The target, from an Oscillatoriales response regulator receiver sensor signal transduction histidine kinase, has this sequence: MNQDIISSHSNLLIVDDEPDNIRVLSALLNQQGYYVRKAINAPMAMIAIESLKPDVILLDIRMPGVNGYELCRQLKSNLETHEIPIIFISALNQIEDIMQAFSAGGVDYITKPFKVDEVLARVKNQLTICNLKKKLMEQNQQLLQQN

The starting design is a 75-residue minibinder: MKRLIKQVIKLLREEADANPRDSVEIRQIAVAVAANAEKLKTPEELAKEVMELWEFFDLPPGPPYQAVISLIRNA

Structure prediction before any mutation:
Amino acid sequence: MNQDIISSHSNLLIVDDEPDNIRVLSALLNQQGYYVRKAINAPMAMIAIESLKPDVILLDIRMPGVNGYELCRQLKSNLETHEIPIIFISALNQIEDIMQAFSAGGVDYITKPFKVDEVLARVKNQLTICNLKKKLMEQNQQLLQQN
Amino acid sequence: MKRLIKQVIKLLREEADANPRDSVEIRQIAVAVAANAEKLKTPEELAKEVMELWEFFDLPPGPPYQAVISLIRNA
Repeated sequence: MNQDIISSHSNLLIVDDEPDNIRVLSALLNQQGYYVRKAINAPMAMIAIESLKPDVILLDIRMPGVNGYELCRQLKSNLETHEIPIIFISALNQIEDIMQAFSAGGVDYITKPFKVDEVLARVKNQLTICNLKKKLMEQNQQLLQQN
Repeated sequence: MKRLIKQVIKLLREEADANPRDSVEIRQIAVAVAANAEKLKTPEELAKEVMELWEFFDLPPGPPYQAVISLIRNA
């Protein structure tokens, strides 16, 4: 399916060094009608981001090379990408890991093994926030142009 | 081995330019091969890596894939 046909759907990027995790998440999210892209490391993720800015990134914390916290910090330091909401994924569910995720700039956190309802709810929440921000920005521009 | 890997990465980038439909995924494969270069000790390991990445993106094993695999096998 080409980009023109699916441009009206939310687009998601999954970054995880385990292909099985990506396969599970992609299946769940594709069933919702989202356009799902994949990366197994940070360089792959950057190619996908530069090609089309995702609406939400699902980012595994523990990856070889550039880990999830490091990638998140890189994205948040760049004006082109700092507004992209990042949901961290981890097998860790301790309060310290949650605090580190938010300190790095993440907006939410999902634990492994994946619970279908949790994954879908947290992604939908961030997409809803993203769409509301876009609507408010459009309304503000319309008001400024009226003056 | 380093020369072969550089040749494969170059061919992947050329094939991405020539195949707009799969361009992003083929470029992603090029950067993944580059990131794993130190681990790839034999042409067989390189071919396996390319094959596994092609399958990961659900790409068909069409002309771009065959060109890359042929380059590796003829080295």

The site on the target combines nonpolar helix residues (P19, I22, P43, M44, I47) and the loop residue I40 with the polar K38, N41 and S51, and includes the loop from P64 to V66. From the binder's second helix, V24 touches target S51, Q28 hydrogen-bonds to the target backbone, and V31 rests on target P43 and I47. From the third helix and the loop after it, binder F56, F57 and D58 gather around target K38, with D58 forming a salt bridge. All structures and changes in binding described here come from computational assessment of predicted interfaces, and none is measured.

The first candidate carries E55D, and predicted binding is essentially unchanged. Neither acidic side chain keeps a steady contact with the target from this spot on the third helix, so the difference in length probably matters little. The starting design remains the current lead.

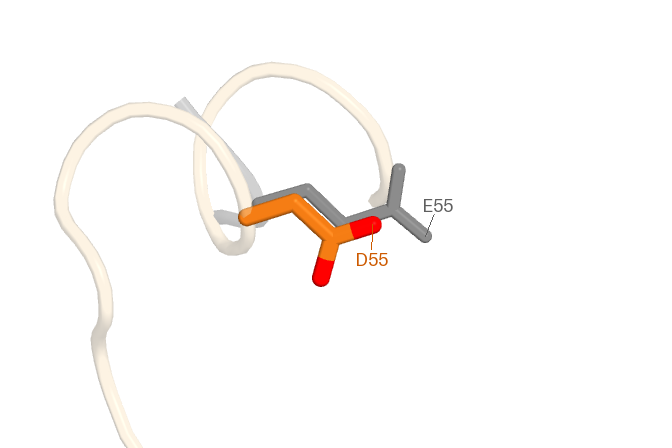
E55D is shown with the old side chain in gray and the new one in orange; target residues, blue in close-ups, are too distant to appear here. Only one of the repeated predictions is pictured each time, with dashes for its possible hydrogen bonds; the discussion ignores those that don't recur across predictions.

With F56M, predicted binding is much weaker. The binder's phenylalanine lies against target P19, I22, K38 and I40, and its backbone hydrogen-bonds to K38. The methionine candidate cannot be placed reliably on the target. A flexible, unbranched chain may fit this patch poorly, but there are no new contacts to confirm that.

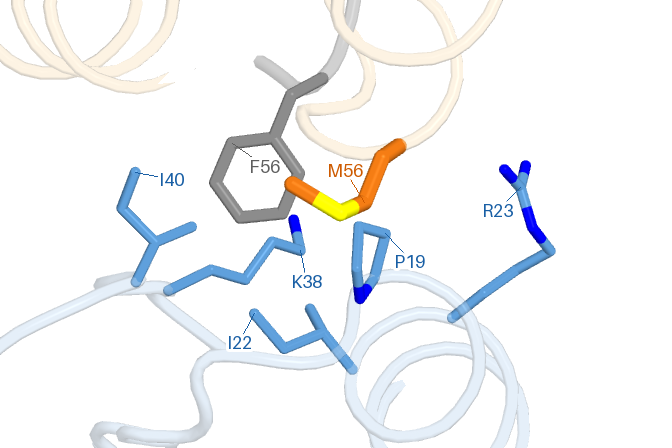
F56M is shown with target P19, I22, R23, K38 and I40.

F56W also makes predicted binding much weaker and leaves the binder's placement uncertain. Tryptophan keeps an aromatic surface, but its larger rings may not fit where phenylalanine meets target P19, I22 and I40. The current lead keeps F56.

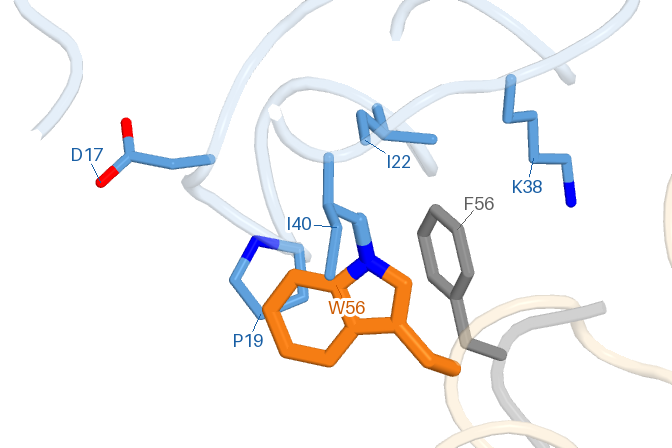
F56W is shown with target D17, P19, I22, K38 and I40.

A35Y, on the second helix, gives much stronger predicted binding. Alanine only grazes target N41, whereas tyrosine lies against N41 and P43 and hydrogen-bonds to the backbone of target P64 and V66. The ring appears to cover surface that alanine cannot reach while carrying its hydroxyl out to the loop. This candidate becomes the current lead.

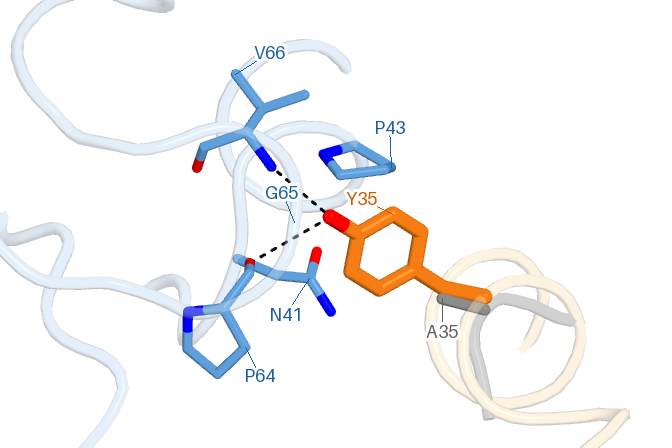
A35Y is shown with target N41, P43 and P64 to V66.

The substitution V31M weakens predicted binding sharply. Valine sits against target P43, M44 and I47, and with methionine no dependable arrangement of the complex emerges. Both residues are nonpolar, so the likely difficulty is a lack of room for the longer chain.

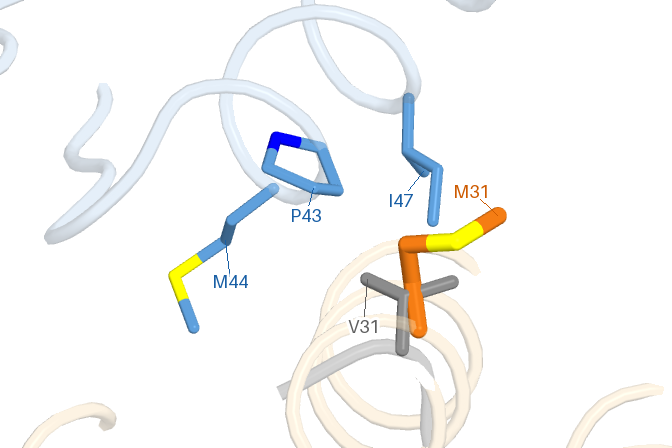
V31M is shown with target P43, M44 and I47.

V31A leaves predicted binding about level with the current lead. Alanine keeps the contact with target P43 and gives up those with M44 and I47, which suggests that this position tolerates lost bulk better than added length. V31 stays.

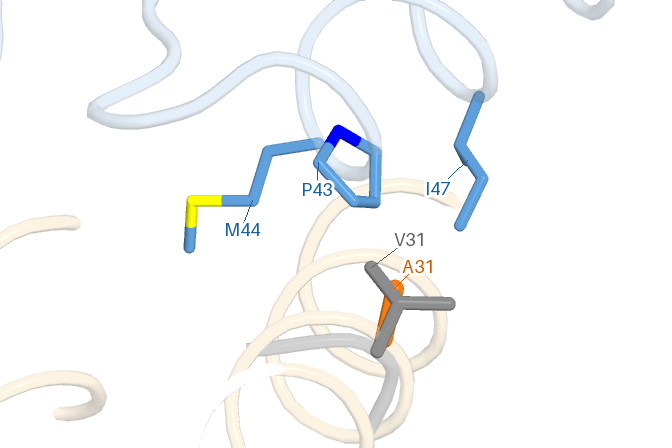
V31A is shown with target P43, M44 and I47.

For F56L, predicted binding is stronger. Leucine retains the contacts with target P19 and I22 and the backbone hydrogen bond to K38, though it no longer lies against K38 or I40. Binder L53 now meets target I40 instead. A compact, branched side chain may let the third helix settle in a way that phenylalanine, methionine and tryptophan do not. F56L joins A35Y in the current lead.

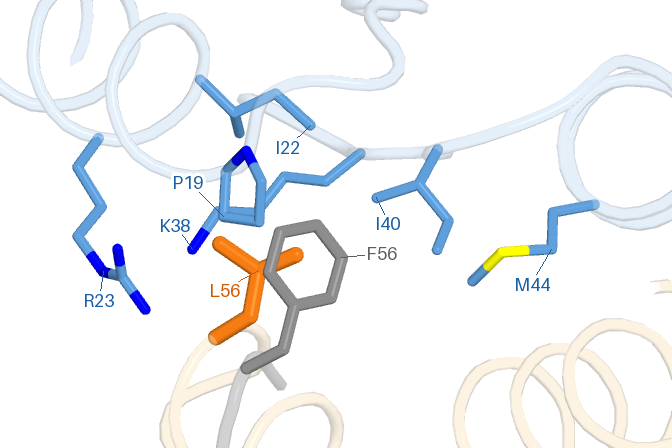
F56L is shown with target P19, I22, R23, K38, I40 and M44.

Tested on this new background, V31A again makes no appreciable difference to predicted binding. Valine's contacts with target P43 and I47 dwindle to a light touch, so they seem to contribute little. The current lead is unchanged.

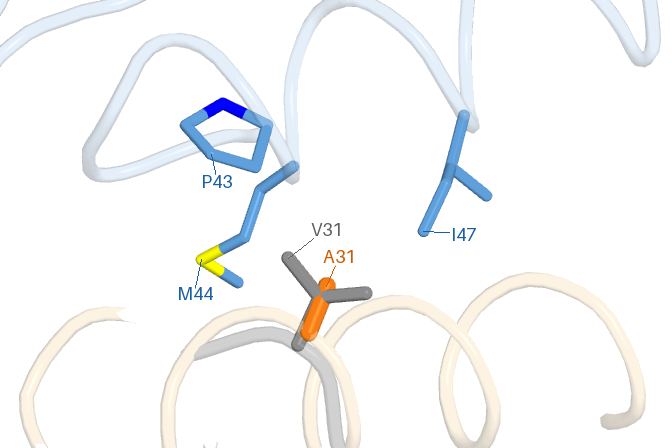
V31A is shown beside target P43, M44 and I47.

Y35L weakens predicted binding. Leucine still meets target P43 but loses the contact with N41 and the hydrogen bonds to the P64 and V66 backbone, and binder L53 parts from target I40. Nonpolar contact alone apparently replaces only some of what tyrosine supplies.

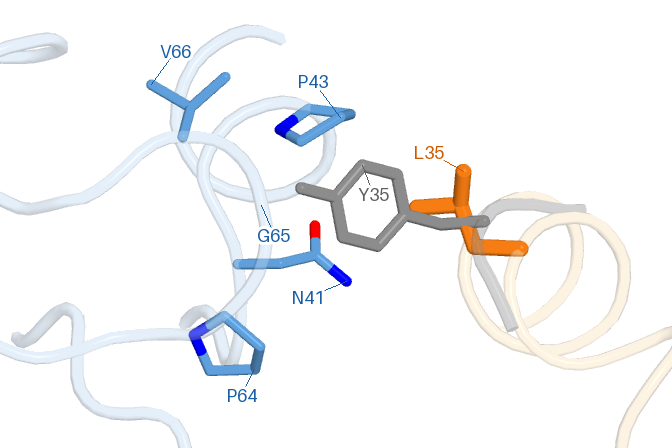
Y35L is shown with target N41, P43 and P64 to V66.

With Y35Q, predicted binding is much weaker than for the current lead. Glutamine likewise touches only target P43, makes no bond to the loop despite its amide, and the contact between binder L53 and target I40 again disappears. The contacts do not explain why it fares worse than leucine, though a polar group may be a poorer partner for the proline ring. Y35 is retained.

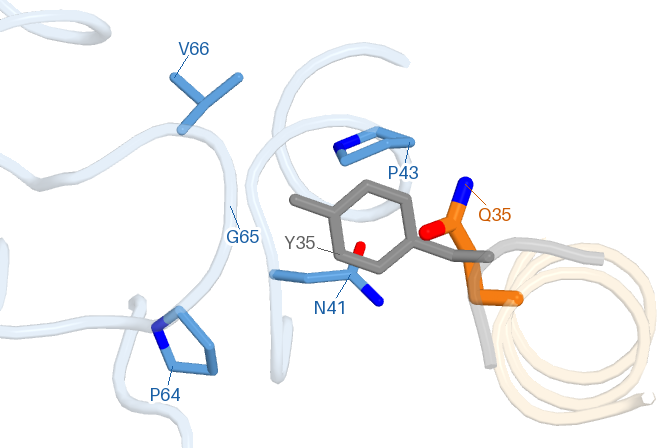
Y35Q is shown with target N41, P43 and P64 to V66.

A32S, also on the second helix, strengthens predicted binding. Serine preserves alanine's contact with target M44 and adds a hydrogen bond to target N41. Its hydroxyl seems to provide a polar partner at very little cost in space. The current lead now carries A32S, A35Y and F56L.

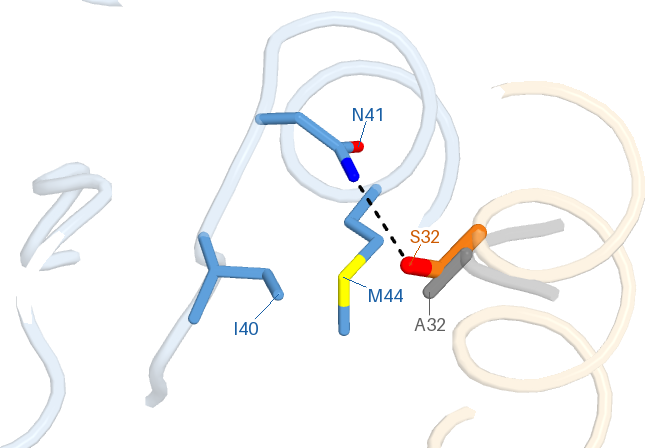
A32S is shown with target I40, N41 and M44.

The V24F candidate has much weaker predicted binding. Valine touches target S51, and phenylalanine reaches I47 as well. However, binder Q28 loses both its hydrogen bond to the target K38 backbone and its contact with I47, while binder V31 separates from target M44. The ring plausibly gains its extra contact by disturbing more useful ones along the helix.

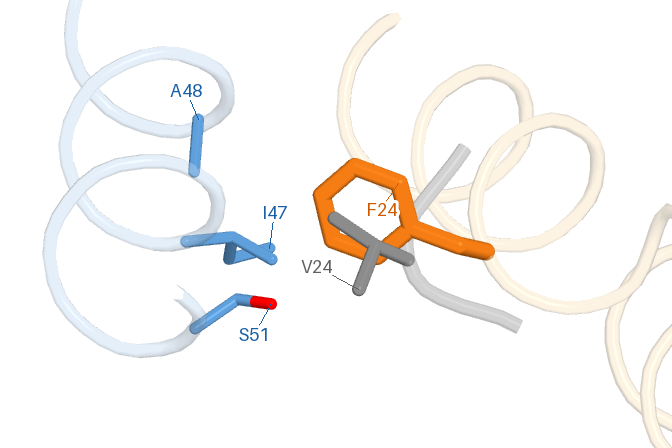
V24F is shown with target I47, A48 and S51.

When Y35L is repeated with binder S32 present, predicted binding is again weaker. This time leucine keeps both of tyrosine's contacts with target N41 and P43, but the hydrogen bond to the V66 backbone is gone, and binder L56 no longer rests on target K38. This supports the inference that reaching the loop is part of tyrosine's value, and Y35 stays.

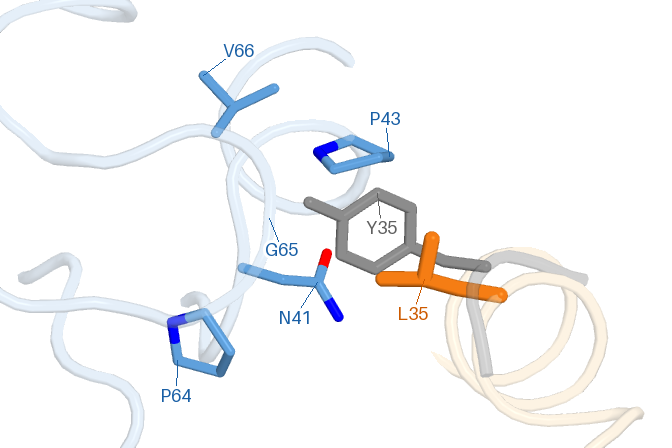
Y35L is shown beside target N41, P43 and P64 to V66.

S32L produces far weaker predicted binding. Serine's hydrogen bond to target N41 and contact with M44 give way to leucine contacts with target P19 and I40, and the binder shifts on the site. Binder V24 moves from target S51 to I47. Binder Q28 exchanges its bond to the target M44 backbone and its contact with I47 for similar interactions with I40. Leucine is probably too large for the original arrangement, and the current lead keeps S32.

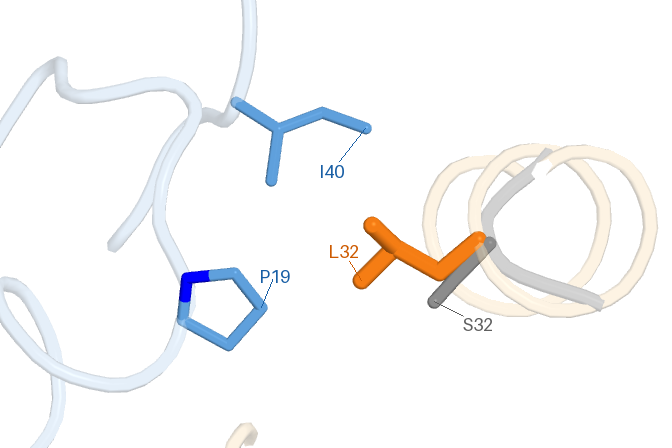
S32L is shown with target P19 and I40, with the previous binder superimposed on the new placement.

Under Q28F, predicted binding becomes much weaker. Glutamine hydrogen-bonds to the backbone of target K38 and M44 while lying against M44 and I47. The phenylalanine candidate yields no trustworthy placement and is set aside. Its ring cannot make those bonds, although the added bulk could also be responsible.

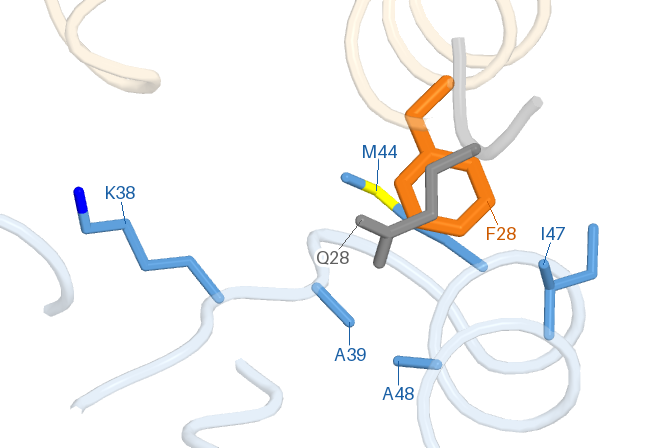
Q28F is shown with target K38, A39, M44, I47 and A48.

V24H results in weaker predicted binding. Histidine only brushes target S51, where valine sits against it. Together with the phenylalanine result, this suggests that a ring suits the position less well than a small branched side chain, and V24 stays.

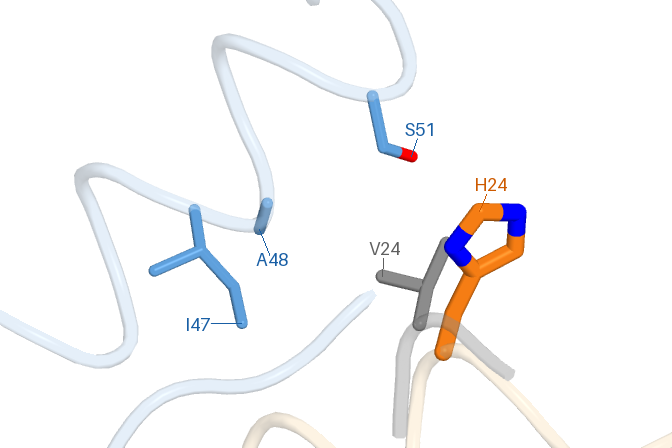
V24H is shown with target I47, A48 and S51.

The best design overall carries A32S, A35Y and F56L. Its interface is modelled with confidence, and its predicted binding is much stronger than that of the starting design.

Its sequence is: MKRLIKQVIKLLREEADANPRDSVEIRQIAVSVAYNAEKLKTPEELAKEVMELWELFDLPPGPPYQAVISLIRNA

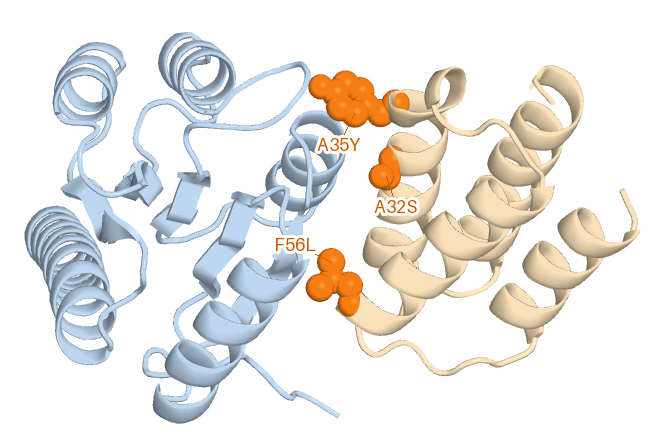
The whole final complex is shown with the target in pale blue, the binder in pale orange and the side chains that differ from the start as orange spheres.

Against this target, the predictions favor a second helix that combines nonpolar contact with well-placed hydrogen bonds. Tyrosine at binder position 35 covers target N41 and P43 and reaches the backbone at V66. Serine at 32 bonds to target N41, and glutamine at 28 bonds to the target backbone at K38 and M44. Compact side chains suit the neighboring binder positions, with valine at 24 and either valine or alanine at 31.

On the third helix, the predictions prefer leucine at 56, facing target P19 and I22, and are indifferent between glutamate and aspartate at 55. Binder L53 and F57 add nonpolar contact around target K38, I40 and M44, and binder D58 pairs with the charge of K38, though no candidate varies these three. The substitutions to avoid, as modelled, are phenylalanine or histidine at 24, phenylalanine at 28, methionine at 31, leucine at 32, leucine or glutamine at 35, and methionine or tryptophan at 56. Among the positions tested, only 35 gains predicted binding from a much larger side chain.